Client: The target is Peptidase M23 from Streptomyces, with this sequence: MKRKLTLVAAATVVMGAFVTPSAHANTGFENQMSPEACQKSQAASDFKYAIYYNSNYGGAYRNIGYSVWDFADERIGGAPQGGTQPLKFCHGGNGNLQGIKNNAASVKNKHSTYYAVTYYNSGYKGSADWSSPRSQTNLSVTKNENASFAWQTL

The starting minibinder is: SDEDYLDFILDVIKTMDGDPELKAAWLAAFDEYGPSRDPERLSRELARILDEINEKHEAEAAR

This is the structural model for those sequences.
Amino acid sequence: MKRKLTLVAAATVVMGAFVTPSAHANTGFENQMSPEACQKSQAASDFKYAIYYNSNYGGAYRNIGYSVWDFADERIGGAPQGGTQPLKFCHGGNGNLQGIKNNAASVKNKHSTYYAVTYYNSGYKGSADWSSPRSQTNLSVTKNENASFAWQTL
Amino acid sequence: SDEDYLDFILDVIKTMDGDPELKAAWLAAFDEYGPSRDPERLSRELARILDEINEKHEAEAAR
Repeated sequence: MKRKLTLVAAATVVMGAFVTPSAHANTGFENQMSPEACQKSQAASDFKYAIYYNSNYGGAYRNIGYSVWDFADERIGGAPQGGTQPLKFCHGGNGNLQGIKNNAASVKNKHSTYYAVTYYNSGYKGSADWSSPRSQTNLSVTKNENASFAWQTL
Repeated sequence: SDEDYLDFILDVIKTMDGDPELKAAWLAAFDEYGPSRDPERLSRELARILDEINEKHEAEAAR
């Protein structure tokens, strides 16, 4: 009860005029399980980041919608009940069904405003390859050393 | 493709390091909705089941 003073501060944010639609705020679930990831083509998917096994946007790929803290350990659902799973390339082409971590060579960023940043270390750390909005990039410092991905603004 | 999507979903359900109750419920949903080849419906049902099981465990932890 006495620790509810701290919760009151958090509850004030939650109890504002905003109703948070948190029922599906599971970014790991979406990156793993959404039809946008592996059922839809890169062109048709609503997920704006596509990561490819080969340079020049070749080989197997996966569409990814949300930042990935660690390609080897995508948390499904956020709670322990959801577990974790490595992100893998979708079916088709060289790199088919292989783990994405430290195993990618190019990316497409079709987001209209955000940079897509591929990082050398997990947790959005280390050297990075920056992909401008509406562009595509052969990875250089993170080629086959890609551990995380984040959306960034300038 | 639909077959590629279904293969990924089944692989995740079987291999993830997660709650056995969730895995069992997801396998049942896959068996019911996977053959329909309606990936959007399957995805919605998997998400709903995850939310329900998380709520159940949160309620149990609060007791």

Consultant: Every structure and binding outcome here is predicted, not measured.

Client: Describe how the variant with Y5A and F8E binds compared with the starting design.

Consultant: It is predicted to bind far more weakly, with no reliable placement on the target. In the binder's first helix, Tyr5 hydrogen-bonds to the target's Met33 backbone and rests against its Ser34, Pro35 and Gln39, while Phe8 meets target Leu97. Alanine cannot supply that bond, and glutamate brings charge to a nonpolar contact, so either could be responsible. The starting design remains the incumbent.

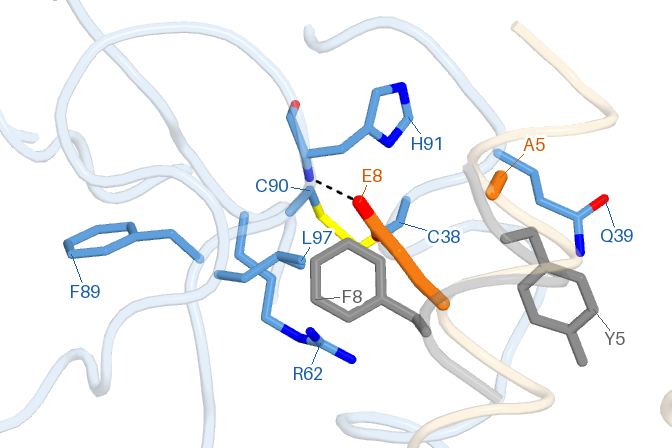
Y5A and F8E, with old side chains gray, new ones orange, and target residues including Cys38, Gln39 and Leu97 blue. Dashes in these pictures mark polar contacts in a single prediction; the discussion ignores those that don't recur across predictions.

Client: What impact does F8M alone have on binding strength?

Consultant: Predicted strength drops sharply, and no dependable complex forms. Methionine is still hydrophobic, so in this background the contact with target Leu97 may need a rigid ring.

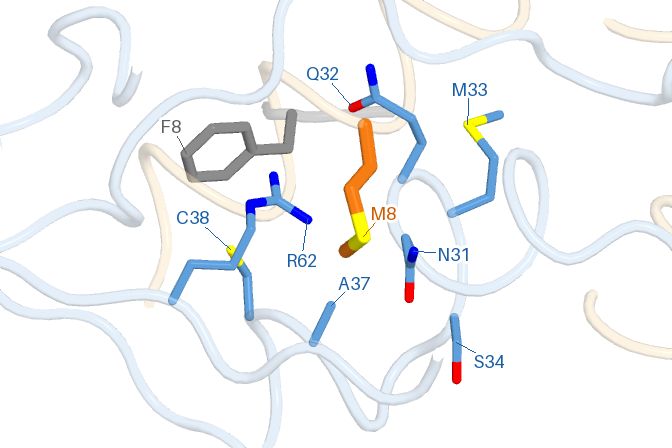
F8M overlaid on the earlier pose, near target Gln32, Met33 and Cys38.

Client: Do D7V and H57F strengthen the binder's hold?

Consultant: Yes, predicted binding strengthens, making this the incumbent. Binder Asp7 has no lasting contact, whereas valine grazes target Leu97. In the third helix, Phe57 lies against target Gln81, as histidine does. The binder also gains a backbone hydrogen bond from Ser1 to target Gln39, and packing from Tyr5 to target Cys38. Extra nonpolar surface may help, but neither change is isolated.

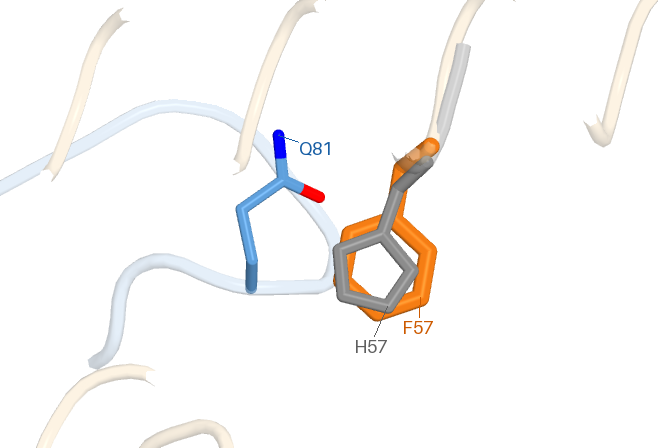
H57F beside target Gln81, with the old binder overlaid on the new pose.

Client: Do E40F and I49D make the association less stable?

Consultant: Yes, the modelled association is much less stable, with no clear pose. In the binder's third helix, Glu40 touches target Pro35 and sits near the like charge of target Glu36, while Ile49 has no steady partner. Any relief from removing that repulsion may be outweighed by phenylalanine's bulk, or by aspartate unsettling the helix.

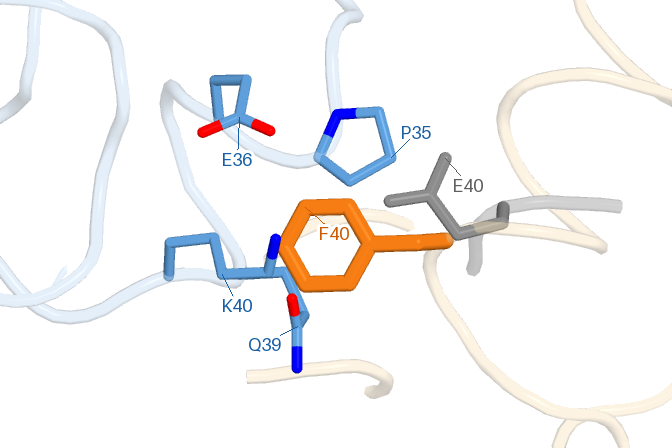
E40F overlaid on the earlier pose, near target Pro35, Glu36 and Lys40.

Client: How does the variant with P39V and N54Q compare with the incumbent?

Consultant: It is predicted to bind more tightly, and both changes carry forward. Binder Val39 keeps proline's contacts with target Pro35 and Gln39, though neighboring Glu40 loses its packing. Binder Gln54 leans on target Gln81, replacing asparagine's hydrogen bond to it. These contacts do not explain the gain.

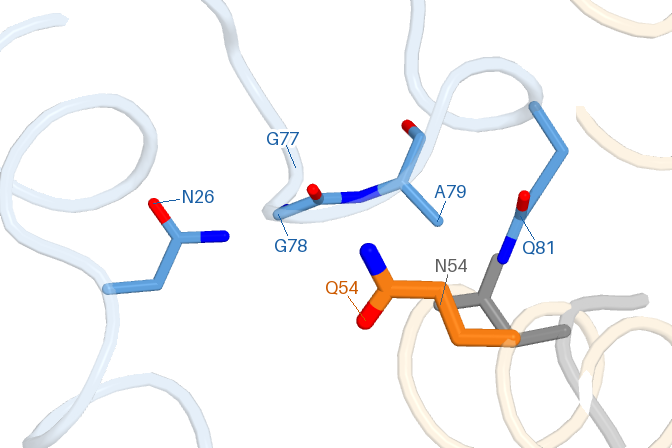
N54Q with target Gly78, Ala79 and Gln81.

Client: What do E45D and F57N do to binding strength?

Consultant: Computed strength falls steeply, leaving the pose uncertain. Binder Phe57 now covers target Pro80 and Gln81, and asparagine offers less surface for that. Binder Glu45 has no steady contact, but aspartate is less suited to a helix. Either could contribute.

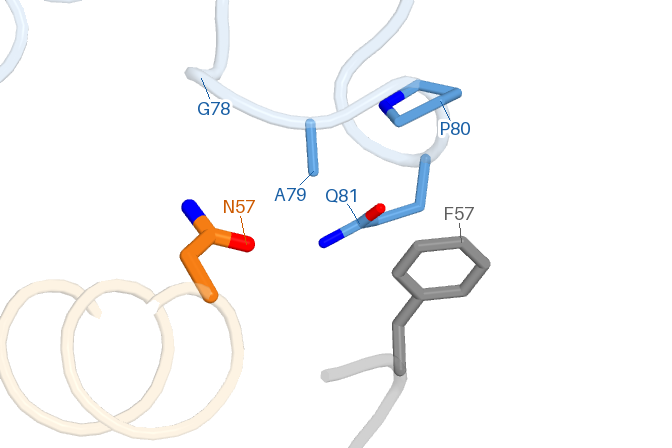
F57N overlaid on the earlier pose, near target Pro80 and Gln81.

Client: Does E52I strengthen the hold on the target?

Consultant: No, predicted binding gets far weaker, without a trustworthy pose. Glu52, in the binder's third helix, makes no consistent target contact, so the interface offers no explanation.

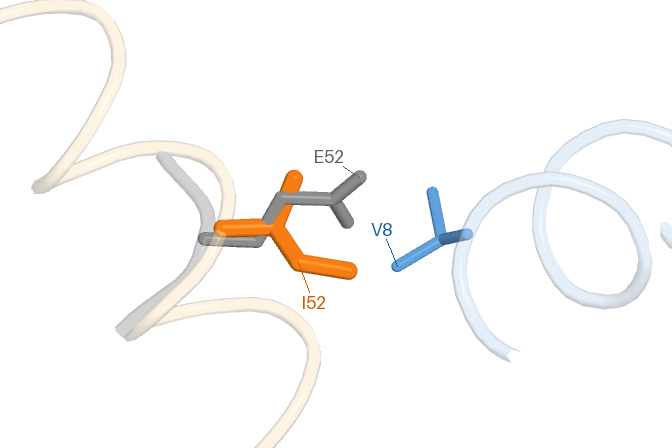
E52I overlaid on the earlier pose, with target Val8.

Client: Do D11T and E45M destabilize the association?

Consultant: Yes, it is predicted to be far less stable, with no settled arrangement. Asp11, in the binder's first helix, forms a salt bridge with target Lys88 that neutral threonine cannot keep. That is a plausible cause, although binder Glu45, despite lacking a target partner, has now been replaced in two much weaker variants.

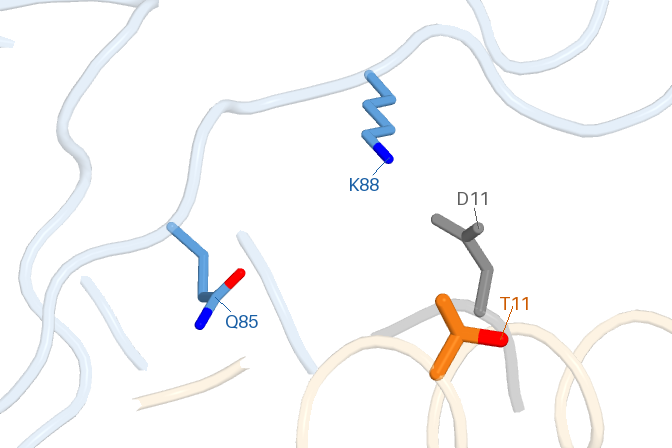
D11T with target Gln85 and Lys88.

Client: Describe how the variant with M16V and A47E binds relative to the incumbent.

Consultant: It is expected to bind much more weakly and cannot be placed reliably. The binder's loop residue Met16 reaches target Ile76 and Gln85, and its third-helix Ala47 sits against target Phe29. Valine may fall short, while glutamate may crowd the ring with a charged group.

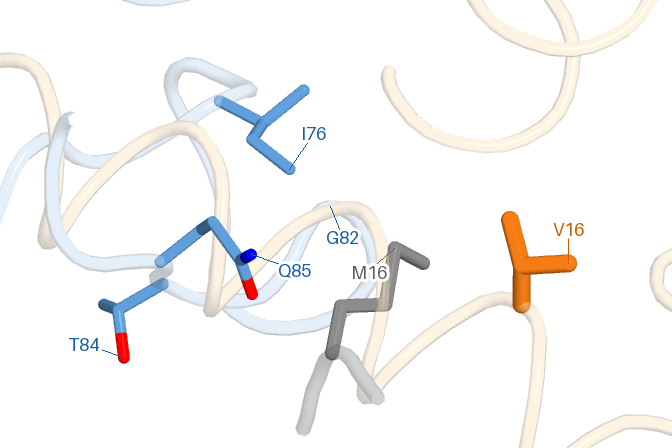
M16V overlaid on the earlier pose, near target Ile76 and Gln85.

Client: Identify the impact of G18S and I49Y on binding strength.

Consultant: Predicted strength decreases greatly, and the pose is unresolved. Binder Gly18 only brushes target Gln81 and Gly83, and binder Ile49 has no regular contact. The cost could lie in the binder's own loop shape or helix packing, but the contacts cannot say.

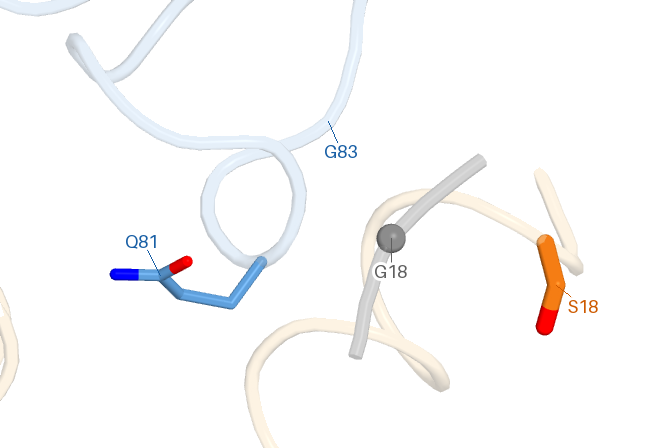
G18S overlaid on the earlier pose, near target Gln81 and Gly83.

Client: Do V7A and D51A strengthen the binder's grip?

Consultant: No, modelled binding gets weaker, so the incumbent stays. Binder Val7 lightly touches target Leu97, and binder Asp51 skims target Ala23. Neither alanine keeps a steady contact, although binder Phe8 picks up Leu97. The lost contacts are faint and may be only part of the reason.

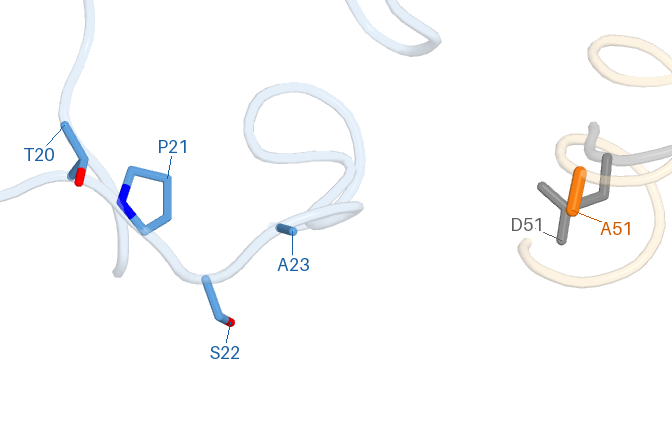
D51A with target Thr20, Pro21, Ser22 and Ala23.

Client: Do E52W and F57N make the association less stable?

Consultant: No, predicted stability is about the same, and the incumbent is kept. Binder Trp52, like glutamate, finds no steady partner. Binder Asn57 retains target Gln81 but gives up Pro80, and binder Ile53 loses Gln81. So the ring at position 57 is dispensable here, which casts suspicion on E45D in the earlier pairing, unless tryptophan compensates. Why position 52 accepts tryptophan here but not isoleucine alone is unclear.

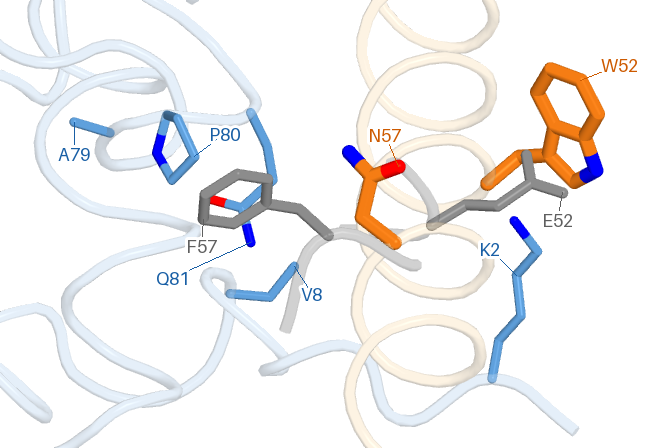
E52W and F57N with target Val8, Pro80 and Gln81.

Client: How does the variant with A47I and F57R bind by comparison?

Consultant: Far more weakly, by prediction, and with no credible pose. Arginine puts charge where binder Phe57 meets target Pro80 and Gln81, and isoleucine adds bulk where binder Ala47 meets target Phe29. Both larger replacements for Ala47 accompany heavy losses, suggesting limited room, though neither is tested alone.

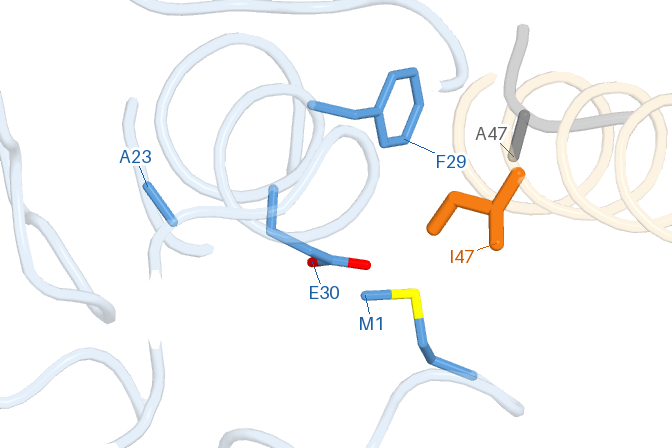
A47I with target Phe29 and Glu30.

Client: How do D4S and G18R affect binding strength?

Consultant: Computed strength falls a long way, and no convincing complex emerges. Asp4, in the binder's first helix, lies against target His91, which may prefer a carboxylate to serine's shorter reach. Arginine may also be too large for the loop where binder Gly18 approaches target Gln81 and Gly83.

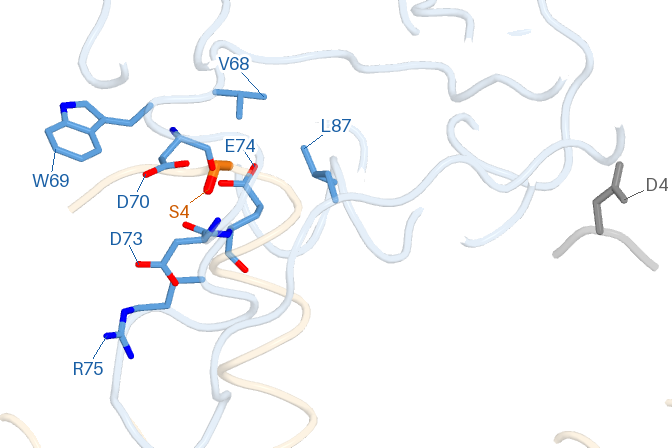
D4S overlaid on the earlier pose, with target Trp69, Asp70 and Arg75.

Client: Does F8M, made on the present incumbent, strengthen its hold?

Consultant: Yes, predicted binding strengthens, and this becomes the incumbent. Binder Phe8 now sits against target Cys38, Arg62 and Cys90, rather than Leu97 as at the start. Methionine keeps both cysteines, while binder Tyr5 loses a backbone hydrogen bond to target Cys38. A flexible side chain may fit these different surroundings better, which could explain why the same change fares so poorly in the starting design.

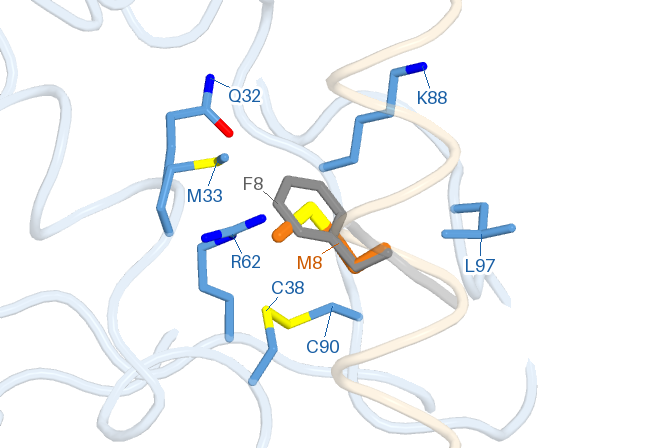
F8M with target Cys38, Arg62 and Cys90.

Client: Does L22F make the association less stable?

Consultant: Yes, expected stability is much lower, with no well-defined pose. Leu22, in the binder's second helix, rests on target Gly82. Packing against glycine means approaching the backbone closely, which may leave no space for a ring.

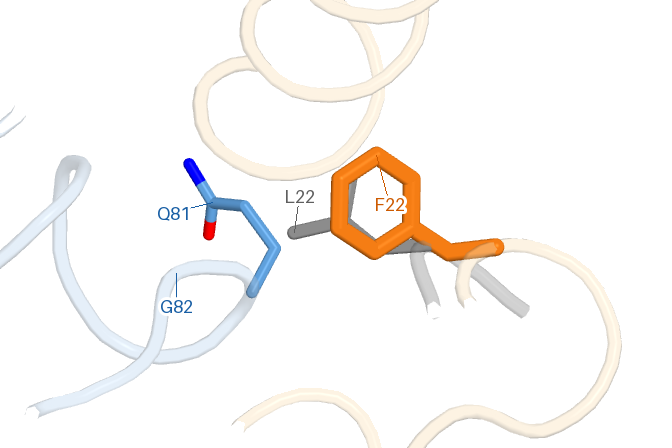
L22F overlaid on the earlier pose, near target Gln81 and Gly82.

Client: Describe how the variant with G18A and Q54N binds compared with the incumbent.

Consultant: It is predicted to bind more tightly, and both changes are kept. Binder position 18 trades a light touch on target Gly83 for others on Gly78 and Ala79. Binder Gln54 hydrogen-bonds to target Lys4 and touches Gln81, whereas Asn54 bonds to the target's Gly78 backbone. The binder also gains hydrogen bonds from Asp19 to target Gly78 and Asp4 to target His91, which Val7 now contacts too. In exchange, its Tyr5, Met8 and Met16 lose interactions with target Ser34, Cys90 and Gln85, respectively. The target loop seems to seat differently, though neither change can take sole credit.

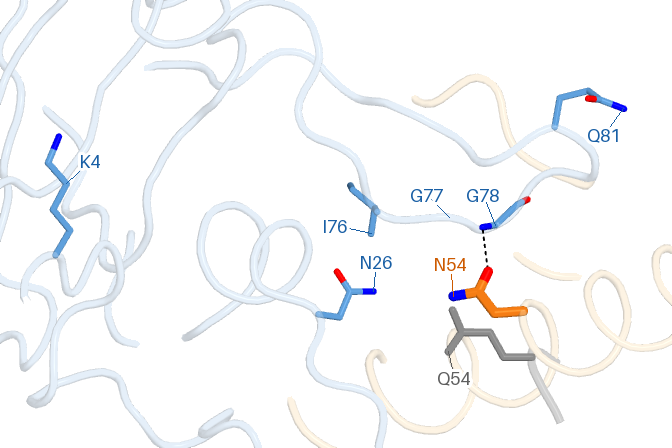
Q54N with target Lys4, Gly78 and Gln81.

Client: Which design is best overall?

Consultant: That one, carrying D7V, F8M, G18A, P39V and H57F, with Asn54 restored. Its predicted binding is far better than the start's, and its interface is confidently modelled: SDEDYLVMILDVIKTMDADPELKAAWLAAFDEYGPSRDVERLSRELARILDEINEKFEAEAAR

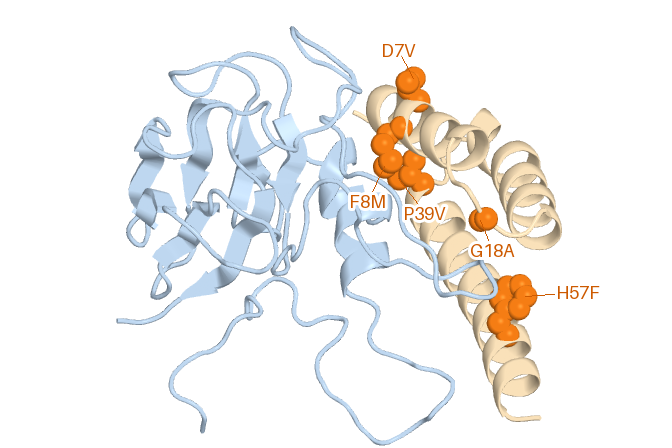
The final complex, with the target pale blue, the binder pale orange, and side chains that differ from the start as orange spheres.

Client: What does this target want from a binder?

Consultant: The predictions favor hydrophobic cover for the target's Phe29, Met33 and Ile76. The binder supplies Leu46, Ala47 and Leu50 for the first, Ile9, Val12 and Trp26 for the second, and Met16 and Leu50 for the third. Around these, they favor matched polar groups: binder Tyr5 to the target's Met33 backbone, Asp11 to its Lys88, and Asp4 to its His91.

Against the target's Gly78 loop, the favored binder has a small residue at 18, leucine at 22 and an amide at 54, with phenylalanine at 57 apparently replaceable. It also carries valines at 7 and 39, and methionine at 8 is favored only in the background where that position already faces target Cys38.

The predictions disfavor phenylalanine at binder position 22 and isoleucine at 52. From paired changes, they also caution against enlarging Ala47, shortening Tyr5 or Met16, neutralizing Asp4 or Asp11, and treating Glu45 or Ile49 as free to change merely because they lack target contacts.